Antibody substitutions against a cupin type-2 domain-containing protein

A lone tryptophan sits near the C-terminus of the target, a cupin type-2 domain-containing protein. It belongs to a site made up of a short helix and several loops bearing histidines, prolines and charged residues. The binder is an antibody Fv. All structures and changes in binding described here come from computation, and none has been checked by experiment.

Target sequence: MHTARVGTGTRRRAPVPNGPTAEVLVPAGAFEQVAVLHVELPPGAALPEHDHGASQIALIPVAGTVELGHDGKSRTLSAGSVAHIATGERVTLANPGTEPASLMVVASPPEFAGRLESWPEA

Starting antibody: VH: EVQLQQSGAELVRPGASVKLSCTASGFTITDFSIHWVKQRPEQGLEWIGRIIPRVGLTRYAPKFQDKATITADTSSNTAYLQLSSLTSEDTAVYYCTRDDGFPFNALGYWGQGTTLTVSS VL: DIQMTQTTSSLSASLGDRVTISCRASQDISLSLNWYQQKPDGTVKLLIYYTSNLHSGVPSRFSGSGSGTDYSLTISNLEQEDIATYFCQQDDHFPFTFGGGTKVEIK

Backbone model:
């Protein structure tokens, strides 16, 4: 069993202007099936269109709102919502609002979380 | 260390098929996407397509949809590029690559290339 | 398909020079532009991703800039080991496409 608390690990910032930040809560491991990250999007933050390599993603808003774009369409998500992003699906993620947004992100397989280690510390 | 080791040079006749291999070390291919890139001496670099080995999902550039088949064998940590109905236009160096750098899909790691010569 | 154009196919410069290589996309690619270096022996490496981010292990003399359709790679202090062909590439839309390359030579 593994437990973690936001704010106890290293927080890193995506290398884009006004980039989202992330903290790995449940790290990737050789025998684990999932990783879990906390992601915070400042007002106006966005990520370019991307996929998650071999991983599927469960994206779980916990505070504020985000816009998730796929195939030319977008949806606004807030607490109580979940988005599943399949392997190979390209998405955009943005916070066009005036308040910060907070998400939990579950990745399976977990190697996606290791890719964030190249982000500079926030 | 991430490495992509490609199979050796091939000399083949027009009309034949060939299967090139790309064996990964330092990572497990089921955790990433593997891409193939063609380079002719005066044509530059052309993206052929990619596979997501965990689910076998492929995407091809339209130019290569009827020429190329990308597969993977997860037990041997190896990706393959099969080229069919070979012509002189298929004479090129072929690279396998792995993407890197979320949220970016840049081709972060490259194999050494395999030279294919199609000659009558 | 998005066309990537590098109008300069080759250039010569002296050691220590500042070299700039241009790349133009046929449409806005929203900073989704990468740069690759191919050495004479055929070895290819990623230099810059998402317009301006250095890939791991890349010397700080390399930098990237641009927006919209116009992008550039700059080598601030040309060294002997920088003799290579440089390719831009967009990853905004499938299929991914490359520029024609710019060969850098030492005078």
């Amino acid at each position: 069993m593994h437990t973690a608390r936001v704010g106890t690990g290293t927080r890193r910032r995506a290398p884009v202007p006004n980039g989202p930040t992330a903290e790995v809560l449940v790290p990737a491991g050789a025998f684990e099936q999932v990783a879990v990250l906390h992601v915070e999007l400042p007002p106006g933050a966005a990520l370019p269109e991307h996929d998650h390599g071999a991983s599927q993603i469960a994206l779980i808003p916990v505070a504020g709102t985000v816009e998730l774009g796929h195939d030319g369409k977008s949806r606004t998500l807030s607490a109580g919502s979940v988005a599943h992003i399949a392997t190979g699906e390209r998405v955009t993620l943005a916070n066009p609002g005036t308040e910060p947004a907070s998400l939990m992100v579950v990745a399976s397989p977990p190697e996606f979380a290791g890719r964030l280690e190249s982000w500079p510390e926030a | 260390e991430v490495q992509l080791q490609q199979s050796g040079a091939e000399l083949v006749r027009p009309g034949a098929s060939v299967k090139l291999s790309c064996t990964a070390s330092g990572f497990t291919i089921t955790d990433f996407s593997i891409h193939w890139v063609k380079q002719r001496p005066e044509q530059g670099l052309e993206w052929i397509g990619r596979i997501i080995p965990r689910v076998g999902l492929t995407r091809y550039a339209p130019k290569f949809q009827d020429k190329a088949t990308i597969t993977a064998d997860t037990s041997s940590n190896t990706a393959y590029l099969q080229l069919s109905s070979l012509t002189s236009e298929d004479t090129a160096v072929y690279y396998c690559t792995r993407d890197d750098g979320f949220p970016f899909n840049a081709l972060g790691y490259w194999g050494q290339g395999t030279t294919l010569t199609v000659s009558s | 398909d998005i066309q990537m154009t590098q109008t300069t196919s080759s250039l010569s410069a002296s050691l220590g020079d500042r070299v700039t290589i241009s790349c133009r996309a046929s449409q806005d690619i929203s900073l989704s532009l990468n740069w690759y270096q191919q050495k004479p022996d055929g070895t290819v490496k990623l230099l810059i991703y998402y317009t301006s981010n250095l890939h791991s292990g890349v010397p700080s003399r390399f930098s990237g800039s641009g927006s919209g359709t116009d992008y550039s790679l700059t080598i601030s202090n040309l060294e002997q080991e920088d003799i290579a062909t440089y390719f831009c590439q967009q990853d905004d839309h499938f299929p991914f496409t490359f520029g024609g390359g710019t060969k850098v030579e030492i005078k």

Antibody residues are marked VH or VL and numbered sequentially along each chain, and unmarked residues belong to the target. Each variant is built on the current lead, the best design so far, and compared with it.

What does VH V55L do in CDR-H2?

Result: Predicted affinity falls. VH V55 rests against T87 in a target loop, whereas the leucine variant cannot be placed on the target with confidence. The longer side chain may fit poorly there, but that is conjecture without a reliable model. The starting design remains the lead.

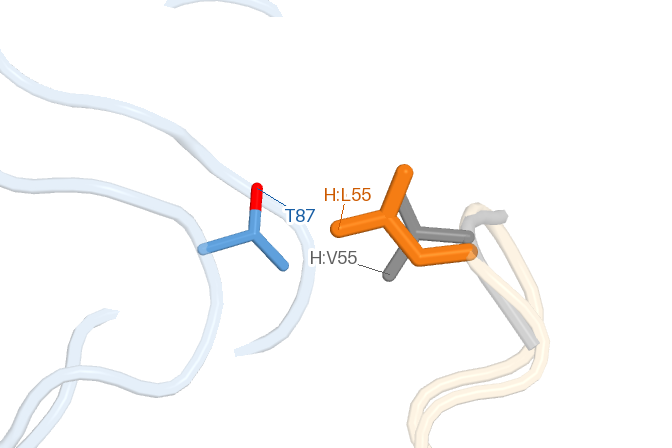
VH V55L beside target T87, with the variant overlaid on the earlier pose, the old side chain in gray, the new one in orange and target residues in blue. In every panel, a dashed line is a polar contact in that particular model; a bond that most other predictions lack is treated as absent in the text.

How does the antibody respond to VH F32L in CDR-H1?

Result: Computed binding is about the same. The phenylalanine lies against R115 in the target helix, while leucine only grazes R115 and A54. The VH D99 salt bridge to R115 and the VH F102 backbone hydrogen bond to W119 disappear, and VH F102 picks up L47. These shifts have little net effect, and the substitution is not kept.

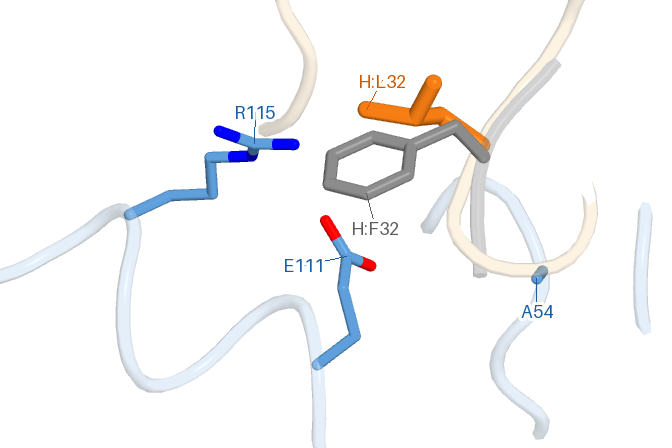
VH F32L with target A54, E111 and R115.

What follows from VL D92K, a charge reversal in CDR-L3?

Result: Predicted affinity rises, and this variant becomes the current lead. Both residues make a backbone hydrogen bond with R90, so the direct contact does not explain the gain. The site includes the acidic E49 and D51, and a positive side chain plausibly suits those surroundings better than a negative one.

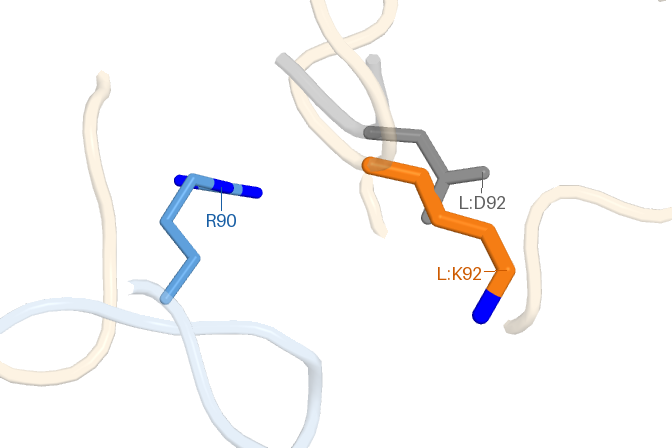
VL D92K and target R90.

What is the effect of VH N105W in CDR-H3?

Result: Predicted affinity decreases sharply. The asparagine hydrogen-bonds to R90, but with tryptophan the model no longer settles on a trustworthy arrangement. A likely reading is that the large indole ring does not suit a polar spot between R90 and the target loop around D51. VH N105 stays.

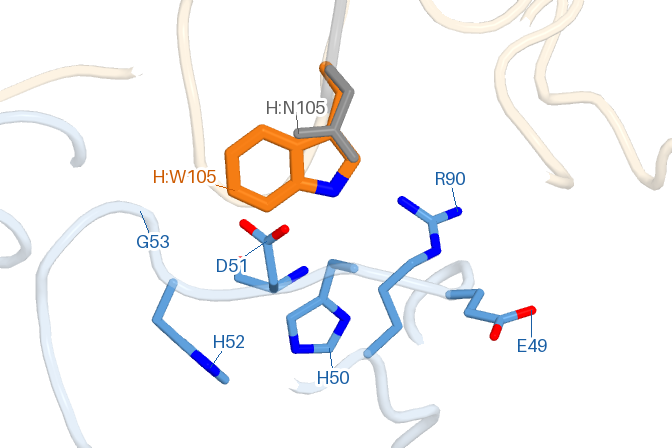
VH N105W with target R90 and the stretch from E49 to G53.

How does VL N53H in CDR-L2 compare with the current lead?

Result: Computed binding hardly moves. The asparagine only brushes P15 in the lead, whereas histidine hydrogen-bonds to its backbone. Elsewhere, VL K92 forms a salt bridge with E49 and CDR-H2 rearranges its contacts, while VH D31 and VH F32 lose their hold on E111 and R115. The gains and losses may cancel, and the lead is unchanged.

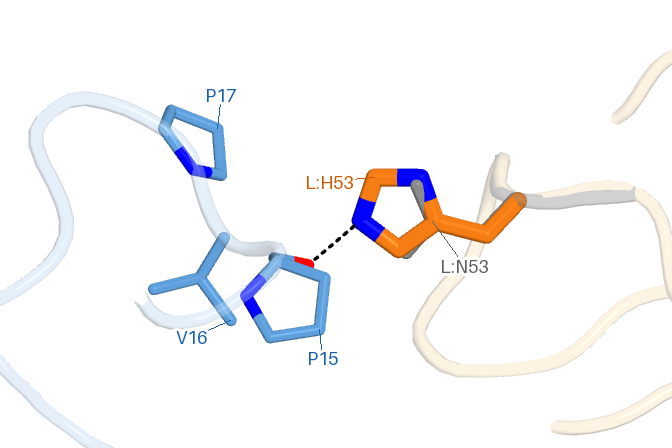
VL N53H near target P15, V16 and P17, with the old binder overlaid on the new pose.

What happens with VH F102Y, which adds a hydroxyl in the middle of CDR-H3?

Result: Predicted affinity holds steady. VH F102 nestles among H50, H52, F112, R115, L116 and W119, and makes a backbone hydrogen bond to W119. Tyrosine preserves all of this and adds a hydrogen bond to H50, while VL K92 pairs with E49 and VL F96 meets R90. The pocket appears to accept either ring, perhaps because the new bond only repays the cost of taking a hydroxyl out of water. Phenylalanine is retained.

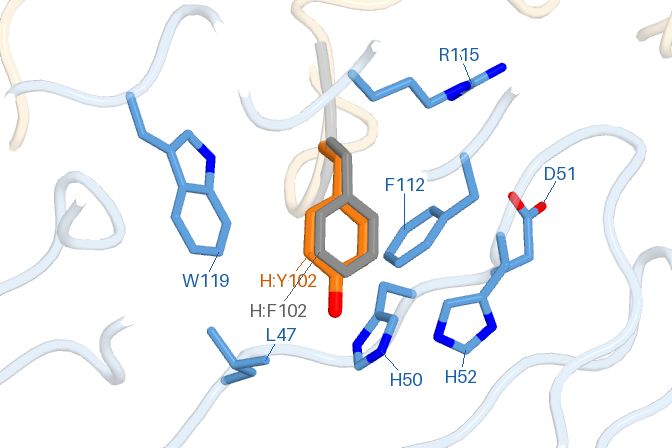
VH F102Y among target L47, H50, D51, H52, F112, R115 and W119.

What comes of VH G101E, one position earlier in the same loop?

Result: Computed binding goes up. Glycine has no consistent contact with the target, and glutamate makes only light ones with P15, S118 and W119. Other contacts shift too: VH D100 gains a backbone hydrogen bond to R115, and VH I52 moves from T87 to G53 as VH L57 takes up T87. Meanwhile, VH P103 loses W119 and VH N105 loses its bond to R90. Replacing a flexible glycine may help set the shape of the loop, although the contacts do not establish this. VH E101 joins VL K92 in the lead.

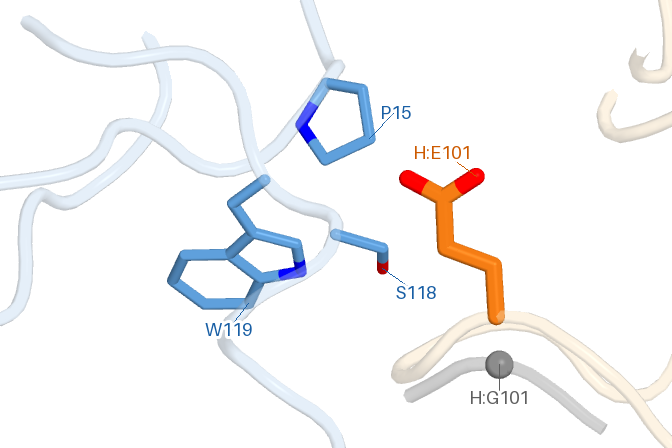
VH G101E with target P15, S118 and W119.

How does VH N105S fare on this background?

Result: Predicted affinity increases, and the serine is carried forward. In the current lead, the asparagine hydrogen-bonds to the backbone of E49, while serine bonds to R90 instead. VH P103 regains W119, VH R54 meets E111 and VL F96 leans on R90, though the hydrogen bonds from VH D100 to R115 and from VL N53 to P15 are lost. Serine, asparagine and tryptophan together suggest a tight space that favors a small polar side chain.

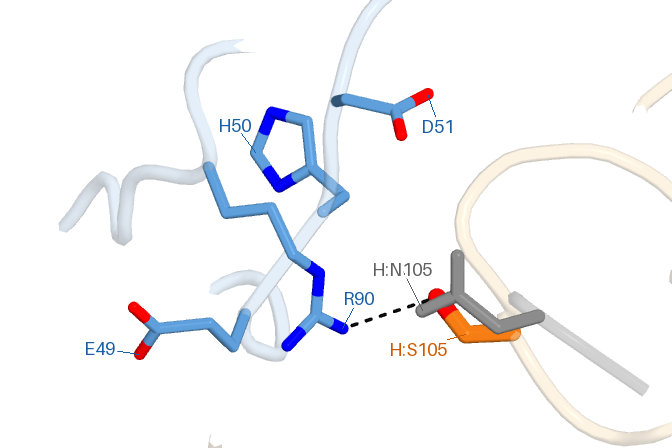
VH N105S with target E49, H50, D51 and R90.

What does VH S105N/VL F94L do, changing both CDR3 loops at once?

Result: Computed binding goes down steeply. The restored asparagine still hydrogen-bonds to R90, and leucine lies against R90 as VL F94 did. However, the antibody shifts on the target, losing the VL D91 backbone bond to R90, the VH R54 contact with E111 and the VH L57 contact with T87. Undoing the serine probably contributes, and a flat ring may cradle arginine better than leucine does, but the loss cannot be apportioned. Neither substitution is kept.

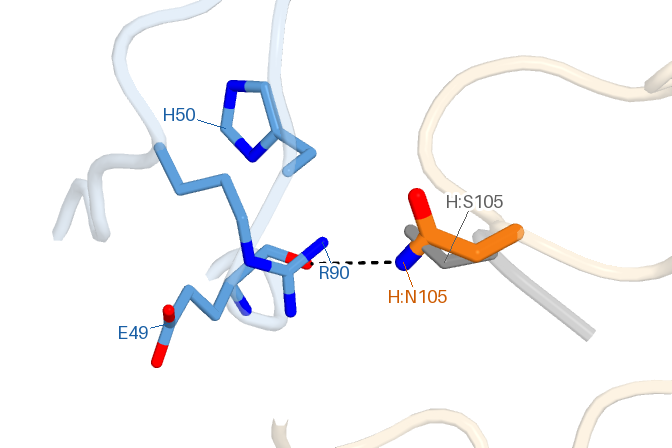
VH S105N with target E49, H50 and R90.

What is the outcome of VH D99E/VL N53L, in CDR-H3 and CDR-L2?

Result: Predicted affinity rises, and both substitutions enter the lead. The contacts offer little explanation. VH D99 has a salt bridge with R115, whereas the longer glutamate lacks it and sits near the like-charged D51. At VL 53, leucine skims P15 just as asparagine did. VH D31 does gain a backbone hydrogen bond to R115, but neither substitution is tested alone, so the credit belongs to the pair.

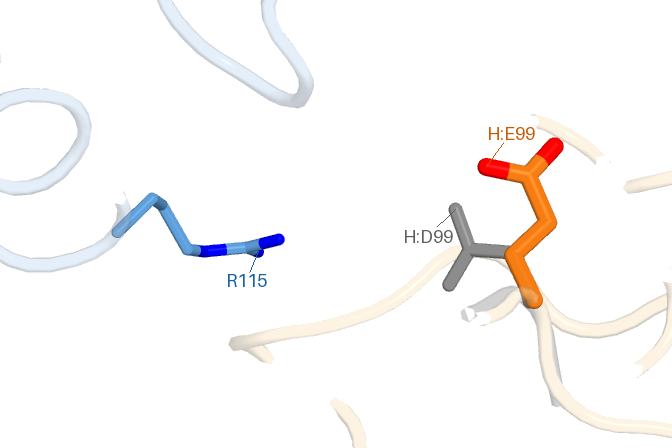
VH D99E and target R115.

How does VH R50Y in CDR-H2 affect the complex?

Result: Predicted affinity decreases. The arginine forms a salt bridge with D51, while the neutral tyrosine makes only glancing contact with D51 and G88. A new contact between VH P103 and P15 does not make up the difference. The positive charge probably matters here, perhaps all the more with VH E99 also near D51. The lead keeps its arginine.

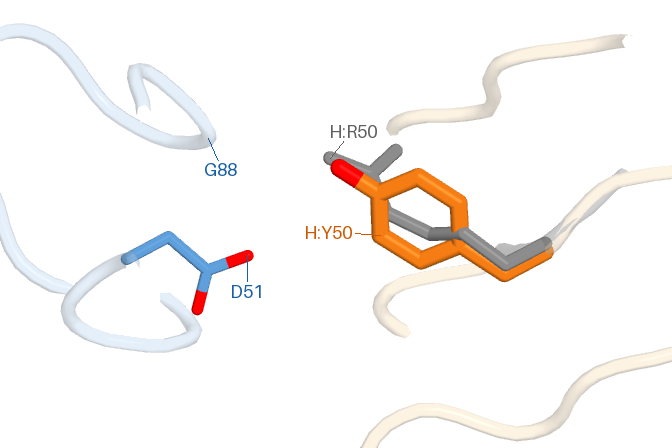
VH R50Y with target D51 and G88.

What follows from VH F102G in CDR-H3?

Result: There is a large fall in predicted affinity. In the current lead, the ring fills the pocket formed by H50, H52, F112, L116 and W119. Glycine retains only faint contact with R115 and W119, and the backbone hydrogen bond to W119 goes. The losses spread to the VH R50 salt bridge with D51, the VH V55 contact with A54 and the VH P103 contact with P48. Since tyrosine is tolerated here, the aromatic ring seems to anchor the interface, and glycine may also loosen the loop. VH F102 stays.

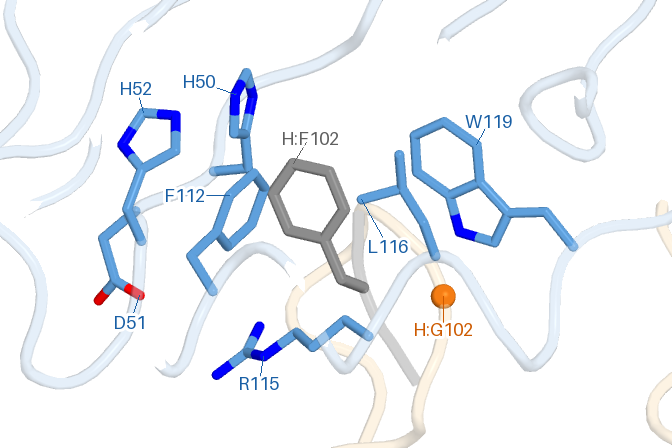
VH F102G among target H50, D51, H52, F112, R115, L116 and W119.

What happens when VH D31S removes a negative charge from CDR-H1?

Result: Computed binding is essentially unchanged. Serine makes the same backbone hydrogen bond with R115 as aspartate, and VH R54 adds a contact with P109. A bond made through the backbone presumably depends little on which of these side chains is present. The lead is left as it is.

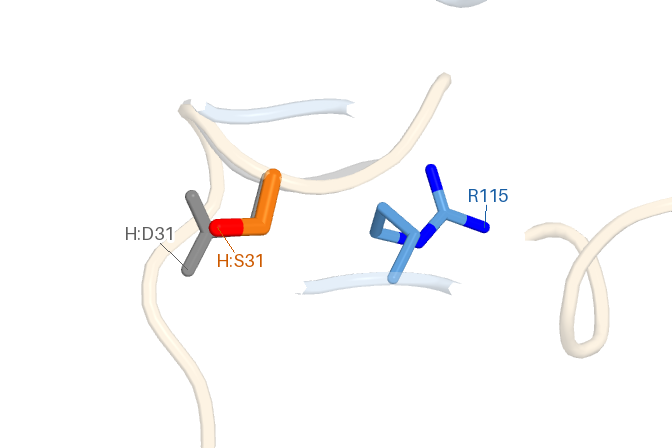
VH D31S and target R115.

How does VL Y50L in CDR-L2 compare?

Result: Predicted affinity stays about level. Tyrosine and leucine both sit against V16 and P48. This nonpolar patch seems to need hydrophobic cover, with no special demand for a ring or a hydroxyl. The tyrosine remains.

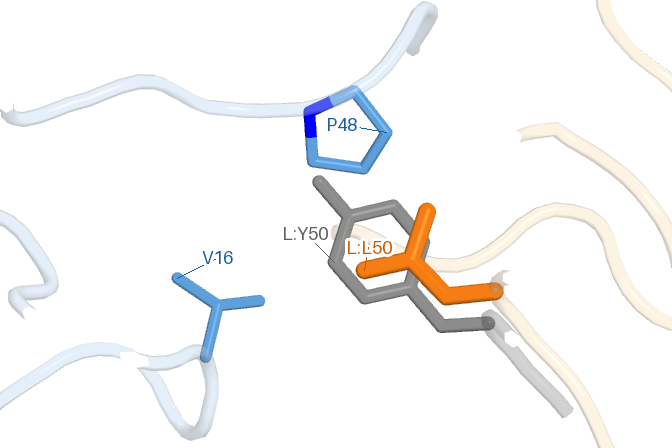
VL Y50L with target V16 and P48.

The best design overall carries VH D99E/G101E/N105S and VL N53L/D92K. Its predicted affinity is far higher than that of the starting antibody, and its interface is modeled with confidence.

Final antibody: VH: EVQLQQSGAELVRPGASVKLSCTASGFTITDFSIHWVKQRPEQGLEWIGRIIPRVGLTRYAPKFQDKATITADTSSNTAYLQLSSLTSEDTAVYYCTREDEFPFSALGYWGQGTTLTVSS VL: DIQMTQTTSSLSASLGDRVTISCRASQDISLSLNWYQQKPDGTVKLLIYYTSLLHSGVPSRFSGSGSGTDYSLTISNLEQEDIATYFCQQDKHFPFTFGGGTKVEIK

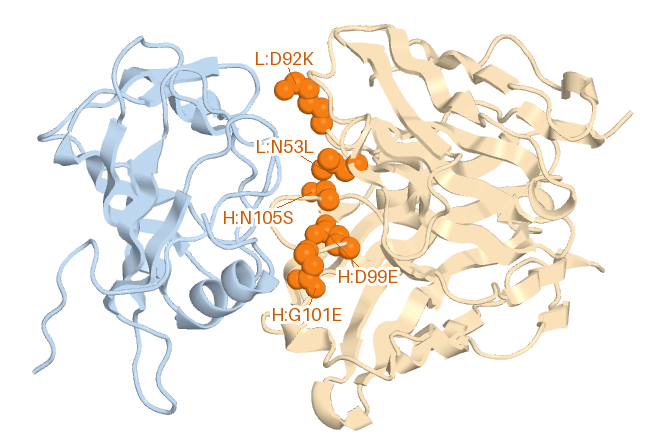
The final complex, with the target in pale blue, the antibody in pale orange and the side chains that differ from the start as orange spheres.

Against this target, the predictions favor an aromatic ring at VH 102, either phenylalanine or tyrosine, in the pocket lined by H50, H52, F112, L116 and W119. Beside it, VH P103 and VH F104, which are never varied, cover a largely nonpolar surface including P15, V16, L47 and P48. Tyrosine or leucine at VL 50 adds to that cover.

The acidic loop is best met by positive charges, with VH R50 pairing with D51 and VL K92 reaching E49 in the final model. R90 is best surrounded by a small polar residue at VH 105, the backbone of VL 91 and 92, and the rings of VL F94 and VL F96. Glutamate is preferred to glycine at VH 101, while VH E99 and VL L53 are supported only as a pair. VH 31 and VH 32 tolerate the substitutions tried.

The models argue against emptying the VH 102 pocket, putting a bulky ring at VH 105, trading the VH 50 arginine for tyrosine, lengthening VH V55 to leucine, or combining VH S105N with VL F94L.